Client: My target is a cold-shock domain (CSD) protein from Nitrobacteraceae: MYTGTLVKYLDKRGFGFIAIGAGTDDDRAFFVHISELQKAGVDIPRVGEEFLFDVAEREDGKTRAINLRAL

My starting binder is an antibody Fv, numbered sequentially along each chain: VH: QVQLQQSGAEVKKPGESLKISCKGSGYDFTYSSIGWVRQMPGKGLEWMGIIYILKSNTRYSPSFQGQVTISADKSISTAYMQWSSLKASDTAMYYCARDGWIVDEEEGTATLATGVIWGQGTMVTVSS VL: DIQMTQSPSTLSASVGDRVTITCRASQSISSRLAWYQQKPGKAPKLLIYQASNLLSGVPSRFSGSESGTEFTLTISSLQPDDFATYYCQQSNKRPYTFGQGTKLEIK

Folding the sequences together gives this model.
Amino acid sequence: MYTGTLVKYLDKRGFGFIAIGAGTDDDRAFFVHISELQKAGVDIPRVGEEFLFDVAEREDGKTRAINLRAL
Amino acid sequence: QVQLQQSGAEVKKPGESLKISCKGSGYDFTYSSIGWVRQMPGKGLEWMGIIYILKSNTRYSPSFQGQVTISADKSISTAYMQWSSLKASDTAMYYCARDGWIVDEEEGTATLATGVIWGQGTMVTVSS
Amino acid sequence: DIQMTQSPSTLSASVGDRVTITCRASQSISSRLAWYQQKPGKAPKLLIYQASNLLSGVPSRFSGSESGTEFTLTISSLQPDDFATYYCQQSNKRPYTFGQGTKLEIK
């Protein structure tokens, strides 16, 4: 379980990135698809929104944010 | 387009105060950072410090801690550096720069890179 | 603080040469190394981030590599536009220190 901030969102592509160290030198960020944001009640994502979330590892070893909860 | 616009050149005397500015446009200033870099005439680059705009968290290089104040006004998308009492040794070019998240869409990743955008620099000359 | 030792201080080369500039970090920096180009009177320009990733719009003759704490910027075939000073910078731990710079002069 992580807390993080949406730091990038690509409107036309329908995905973004949640950083756990925004405002610090921790540079980890996790891919998030618009569908996860919509499940959390966010239809229009805005940079700066904060979430509780889990990180899932896919079979290819890549990670993504899931189970978002808006804070 | 993303820009950092710095205030104009300054000519000052020792003991005077100074506040220079760095205005961001074309991006979401509030959720970013502004770093400051000094370059003395004919010398290399020196990292001075950074402000993370959202909560106004500042971090200074030990070499500059107590020598300058870094601040920001997010309502006008502007970061500042100020001296309360200038010295001749403060004569230098001062740059602001921001970090940026670079997206690799094929890999589905984002990497935080330093110095993605730089201001044009503010020349500060301090002499008697 | 992490020290970045850059070499050489000055490098003279001809158009078409392969040029190599090196930075060594005093401790591990987890690939958090940037390379900048600076021309006289101009702000630095980012070339390479995360040790080896070429920023979009930077010519492909530029490349970066790393081995342990040693980082290398290579220009595969030097062009007149490459005459400049080059800096490395680590961003693993604040203060985000720069190397001393390498002035690349065209013979």

Where do they meet?

Consultant: The structures and outcomes I describe are model predictions, plausible but unverified by experiment. The heavy CDR3 lies across the target's strands, with W101 against V7, A19, D27 and A29, and V103 against K8 and F17. Heavy E105 and E107 form salt bridges with target R13 and K62, while light R32 and R94 pair with D27 and D25 in an acidic target loop.

Client: Is the light S91T+R94Y variant predicted to be a stronger or weaker binder than the starting design?

Consultant: Stronger, so it becomes the working design. Light 94 trades its salt bridge with target D25 for tyrosine packing against that residue, while light 91 makes no lasting contact either way. Heavy Y31 also picks up target T5, and heavy Y52 picks up D25. The salt bridge seems dispensable, though neither substitution can take sole credit.

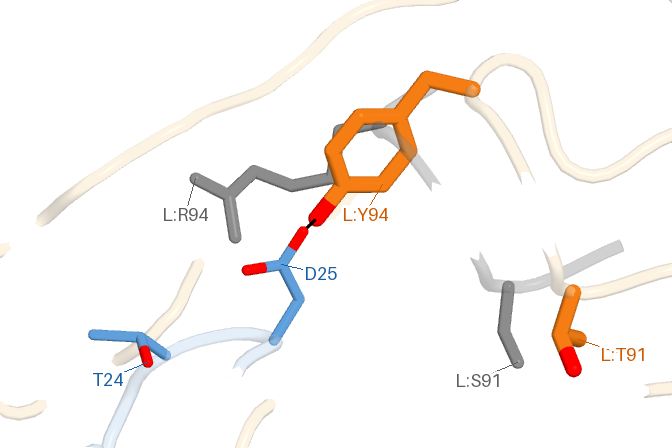
Light S91T+R94Y near target T24 and D25, with old side chains gray, new ones orange and target residues blue. Each close-up shows one of several predicted models, with close polar atoms joined by dashes; the description keeps to bonds found in a majority of the models.

Client: Tell me whether light R32Q is expected to gain or lose affinity.

Consultant: It loses predicted affinity, so R32 stays. Arginine pairs with target D27, whereas neutral glutamine finds no stable partner. Heavy E107 also loses a backbone hydrogen bond to target K62. This part of the acidic loop apparently needs a positive charge opposite it.

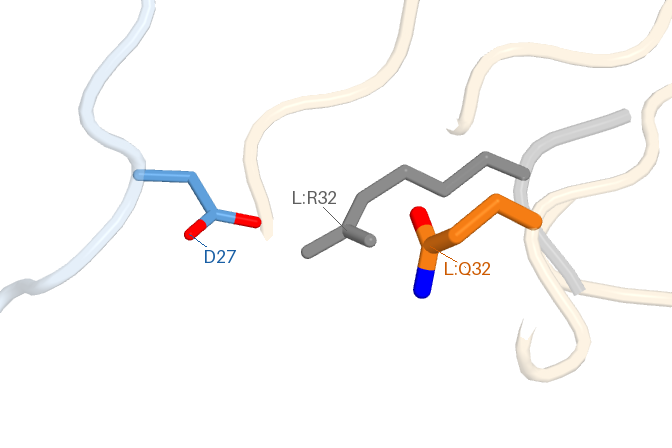
Light R32Q beside target D27.

Client: In the model, is complex formation favored or disfavored by heavy T109M?

Consultant: Neither, and the working design stands. Threonine and methionine both only graze target F17, so the longer side chain finds no extra surface to cover.

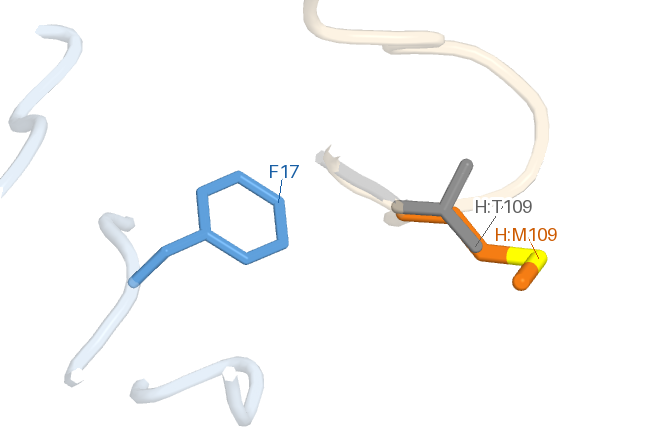
Heavy T109M with target F17.

Client: What would you expect heavy Y31D+L112I to do to binding strength?

Consultant: Probably weaken it, so both are left out. Heavy Y31 rests against target T5 and G48 and hydrogen-bonds to the G48 backbone. Aspartate instead meets R46 and V47, forming a salt bridge with R46. Isoleucine at heavy 112 loses leucine's contact with target D27. The binder also shifts, moving heavy Y52 from target G23, T24 and D25 to T5, V7 and V47. The new bridge apparently cannot offset all this, though I can't divide the blame between the substitutions.

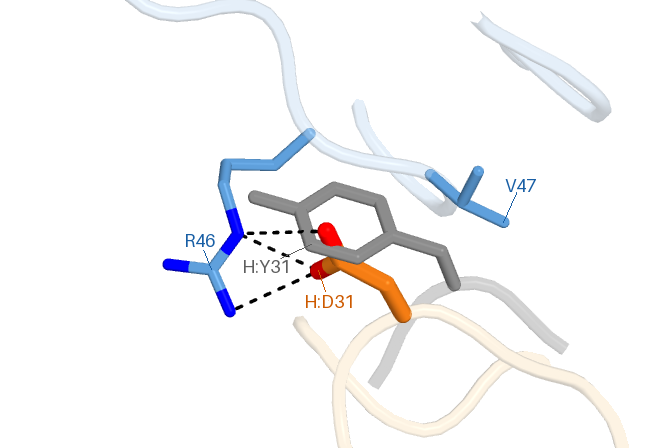
Heavy Y31D near target R46 and V47, with the old binder laid onto the new pose.

Client: Describe how heavy V103I is predicted to bind compared with the working design.

Consultant: More weakly, so valine stays. It sits against target K8, L10 and F17, while isoleucine keeps K8 and F17 but loses L10. I infer a close fit, where even one extra carbon seats the side chain less well.

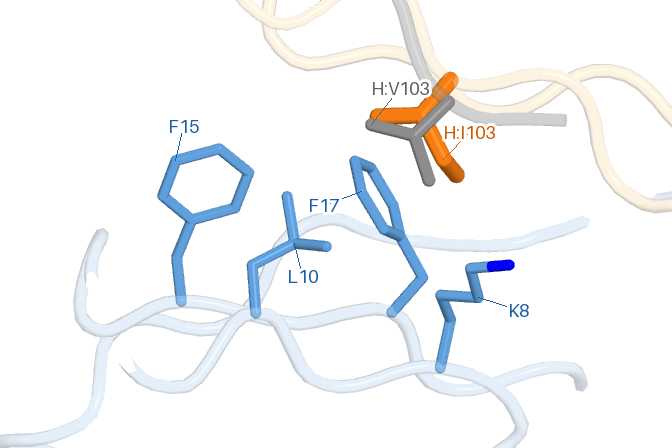
Heavy V103I among target K8, L10, F15 and F17.

Client: Assume heavy W101H+E105W were introduced. Is binding predicted to drop?

Consultant: Yes, sharply, and the pair is discarded. Heavy W101 covers target V7, A19, D27 and A29, while heavy E105 touches L10 and F15 and pairs with R13. The variant has no reliable docked arrangement, so I can't describe new contacts. A smaller, more polar ring at 101 could be responsible, as could added bulk and lost charge at 105.

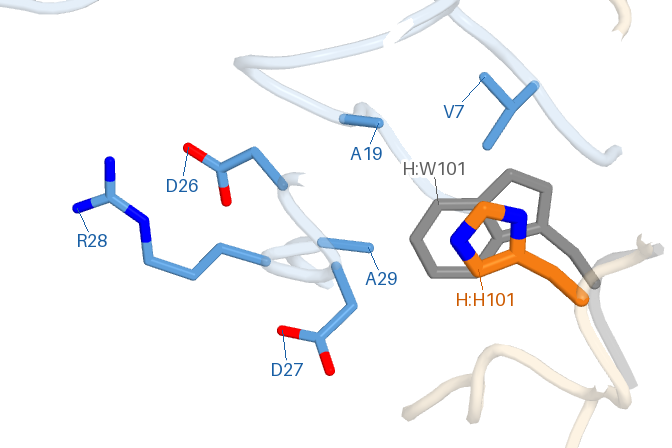
Heavy W101H near target V7, A19, D27 and A29, with the variant laid onto the earlier design's pose.

Client: Should heavy G108L make a stronger or weaker binder?

Consultant: Stronger, by the prediction, and it joins the working design. Glycine only brushes target F17 and F31, whereas leucine settles against F15 and F31. Heavy E107's backbone hydrogen bond moves from target K62 to R58, and heavy T109 now meets K62. The likely benefit is a side chain covering exposed aromatic surface that glycine leaves bare.

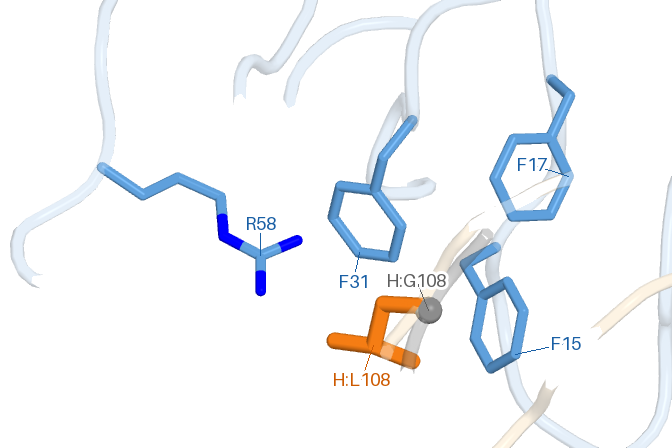
Heavy G108L with target F15, F17, F31 and R58.

Client: Does heavy W101L+T109Y gain or lose predicted affinity?

Consultant: It loses a great deal, so neither is kept. Before, heavy W101 spans its patch around target V7 and A19, and heavy T109 touches K62. Afterward, the model cannot place the binder with confidence. Both variants that replace W101 fare this way, suggesting that its broad ring is an anchor, although each carries a second substitution.

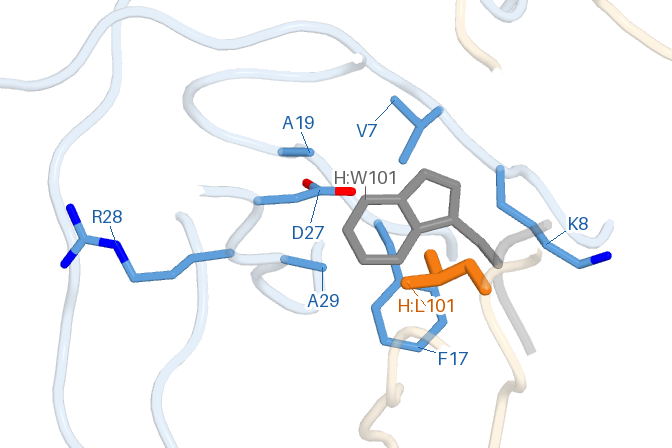
Heavy W101L near target V7, A19, D27 and A29.

Client: Would you expect heavy D99Q to favor or disfavor the complex?

Consultant: Neither, so D99 remains. Although it belongs to the heavy CDR3, this position has no persistent target contact as aspartate or glutamine, which may be why its charge matters little.

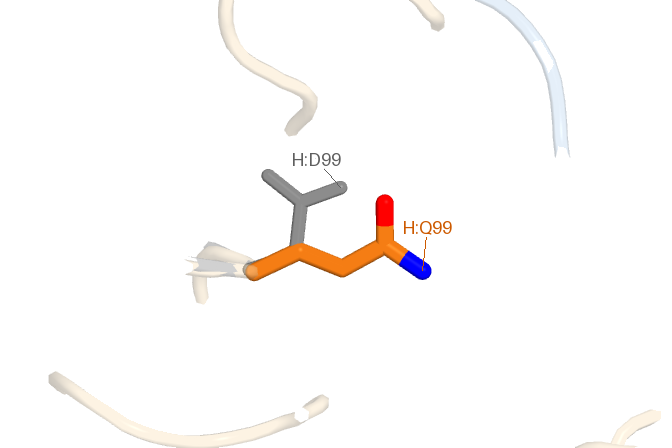
Heavy D99Q, with no target residue close enough to be drawn.

Client: What is heavy T114K + light N92Y likely to do to binding, if anything?

Consultant: Probably strengthen it, and both enter the working design. Heavy 114 stays clear of the target, and light 92 goes from no regular contact to skimming D25. Elsewhere, heavy R59 gains a hydrogen bond to the target's G23 backbone, heavy W101 reaches K8 and light K93 meets D25, while heavy Y52 loses T24. The substituted residues' own contacts explain little, so the effect may be indirect, and I can't assign it to either one.

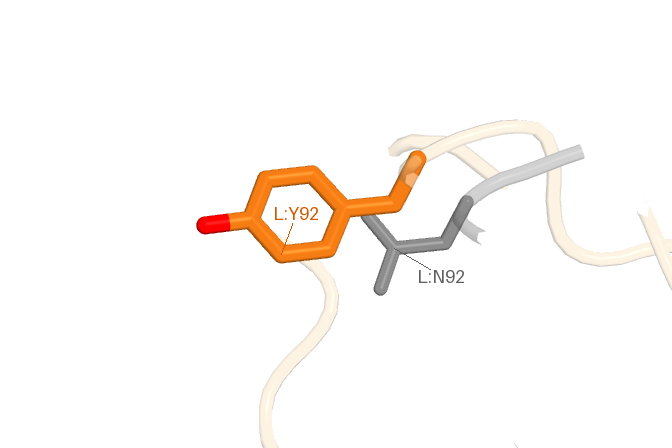
Light N92Y, with no target residue close enough to be drawn.

Client: How does heavy L108R bind in the model, relative to the working design?

Consultant: About as well, so leucine stays. Arginine also lies against target F15 and F31, presumably through its hydrocarbon stem. It lacks leucine's backbone hydrogen bond to target R58 and brings a like charge near it, while heavy N57 gains contact with G23. Covering the aromatic rings seems to matter more than which side chain does it.

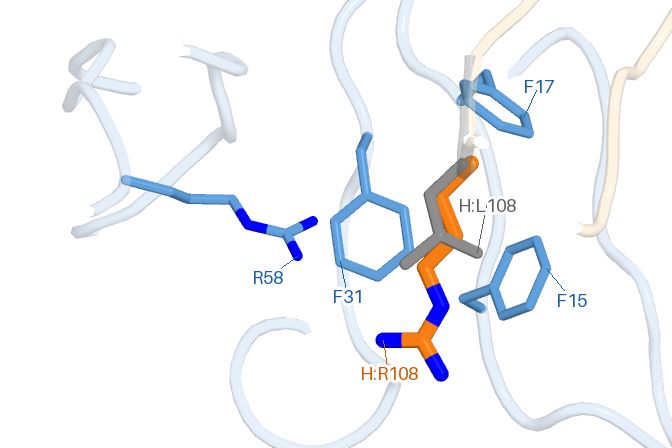
Heavy L108R with target F15, F17, F31 and R58.

Client: Suppose we make heavy Y52H. Is binding predicted to drop?

Consultant: No, it should stay level, and Y52 is retained. Either ring rests on target G23. Heavy K55 gains a salt bridge with target E50, but heavy R59 loses its bond to G23. At target D25, light K93 lets go and light Y96 swaps a hydrogen bond for packing. These changes may roughly cancel.

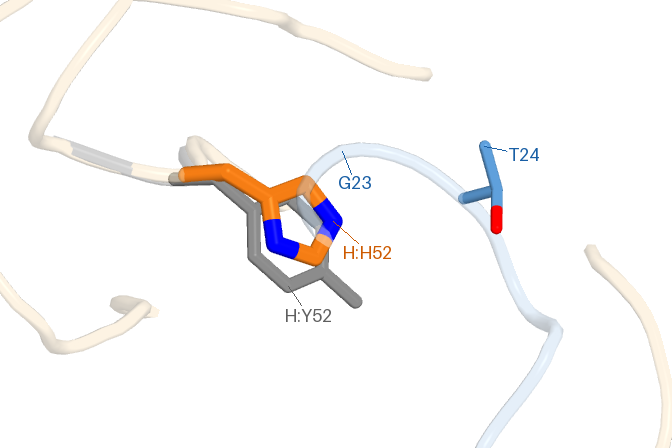
Heavy Y52H beside target G23 and T24.

Client: Is light K93R a stronger or weaker binder in the predictions?

Consultant: Neither, so lysine stays. Both long, positive side chains lie against target D25, and arginine adds no new interaction.

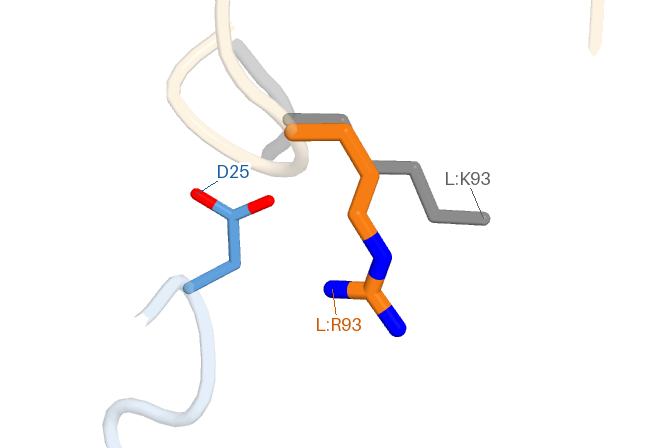
Light K93R beside target D25.

Client: Tell me whether heavy T109V should gain or lose affinity.

Consultant: Predicted affinity is essentially unchanged, so T109 stays. Valine has a similar shape and keeps the contact with target K62, suggesting that threonine's hydroxyl is unnecessary. A salt bridge appears between heavy K55 and target E50, with no evident benefit.

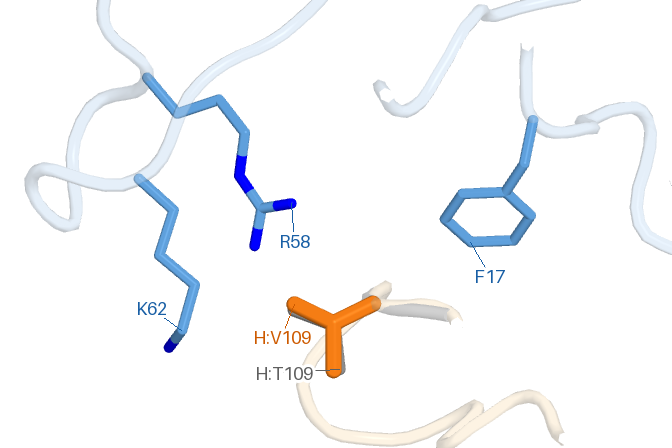
Heavy T109V with target F17, R58 and K62.

Client: Is the modelled complex favored or disfavored by heavy R59K + light Y94S?

Consultant: Neither, and the pair is not adopted. Heavy 59 exchanges its hydrogen bond to the target's G23 backbone for a salt bridge with D25. Serine at light 94 gives up tyrosine's packing against T24 and D25 but keeps the backbone hydrogen bond to D25. Either the bridge compensates or the ring contributes little.

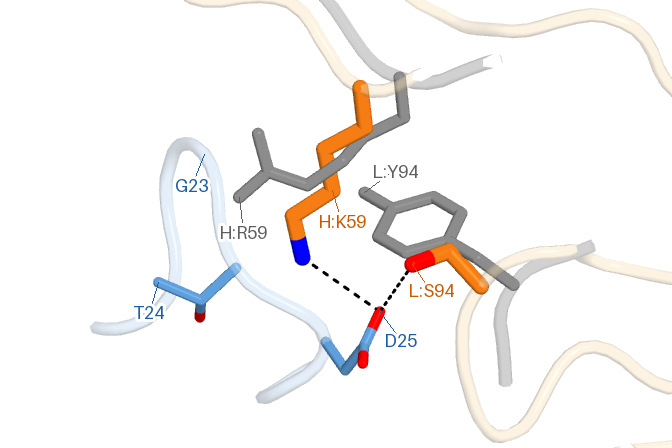
Heavy R59K + light Y94S around target G23, T24 and D25.

Client: What do you expect heavy R59I+L112F to do to the strength of binding?

Consultant: Probably weaken it greatly, so both are dropped. Isoleucine cannot make arginine's hydrogen bond to target G23 and loses touch with the target. Phenylalanine at heavy 112 still meets D27, as leucine does. Light Y94, however, loses both its T24 contact and its backbone bond to D25. The hold on this loop seems to loosen, whether from the lost polar group, the added bulk or both.

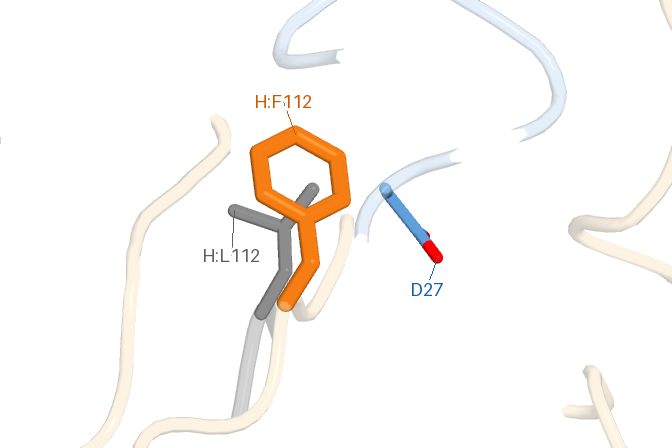
Heavy L112F beside target D27.

Client: Describe the predicted binding of heavy E105L + light Y94F against the working design.

Consultant: It is about equal, so the working design stands. Heavy E105 touches target L10 and forms a salt bridge with R13, whereas leucine makes only glancing contact with L10, R13 and F15. Light F94 preserves tyrosine's contacts with T24 and D25, including the backbone bond. Heavy E107 gains packing against K62, and heavy W101 loses K8. Neither the R13 bridge nor the tyrosine hydroxyl looks essential in this combination.

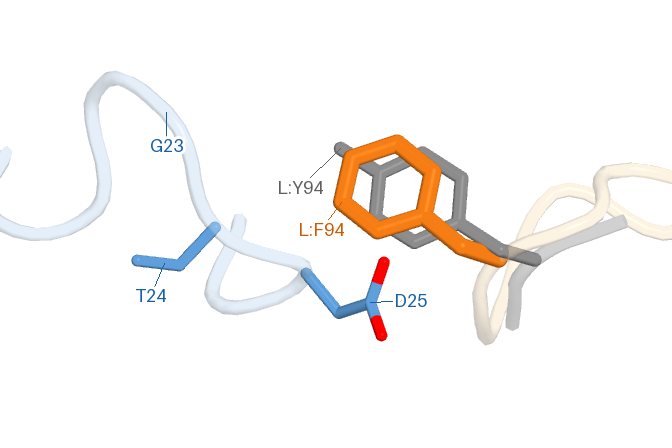
Light Y94F with target G23, T24 and D25.

Client: Which design comes out best overall?

Consultant: The one carrying heavy G108L+T114K and light S91T+N92Y+R94Y. It is predicted to bind far better than the start, with a confidently modelled interface: VH: QVQLQQSGAEVKKPGESLKISCKGSGYDFTYSSIGWVRQMPGKGLEWMGIIYILKSNTRYSPSFQGQVTISADKSISTAYMQWSSLKASDTAMYYCARDGWIVDEEELTATLAKGVIWGQGTMVTVSS VL: DIQMTQSPSTLSASVGDRVTITCRASQSISSRLAWYQQKPGKAPKLLIYQASNLLSGVPSRFSGSESGTEFTLTISSLQPDDFATYYCQQTYKYPYTFGQGTKLEIK

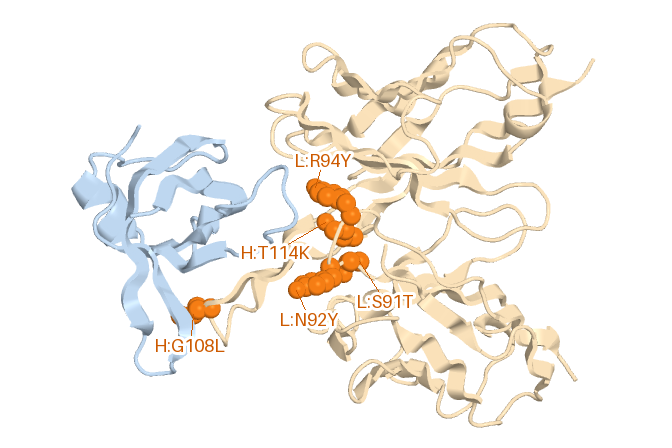
The whole final complex, with the target pale blue, the binder pale orange and side chains that differ from the start as orange spheres.

Client: So what does this target want from a binder?

Consultant: On its strands, the predictions favor well-fitted nonpolar cover from the heavy CDR3. That means tryptophan at 101 over target V7, A19 and A29, compact valine at 103 against K8, L10 and F17, and a side chain at 108 that reaches F15 and F31, such as leucine or arginine.

At the target's loop from G23 to D27, they favor arginine at light 32 opposite D27, leucine at heavy 112, and a positive hydrogen-bond donor at heavy 59. Light 94 can be tyrosine, or phenylalanine or serine in the combinations tried, all of which keep a backbone bond to D25. Heavy 52, 99 and 109 and light 93 tolerate some variation.

The predictions argue against neutralizing light R32 or enlarging heavy V103. They also caution against replacing heavy W101 or L112, or making heavy 31 acidic or heavy 59 hydrophobic, though that evidence comes from paired substitutions. Extra salt bridges do not reliably improve predicted binding here, so preserving the fit comes first.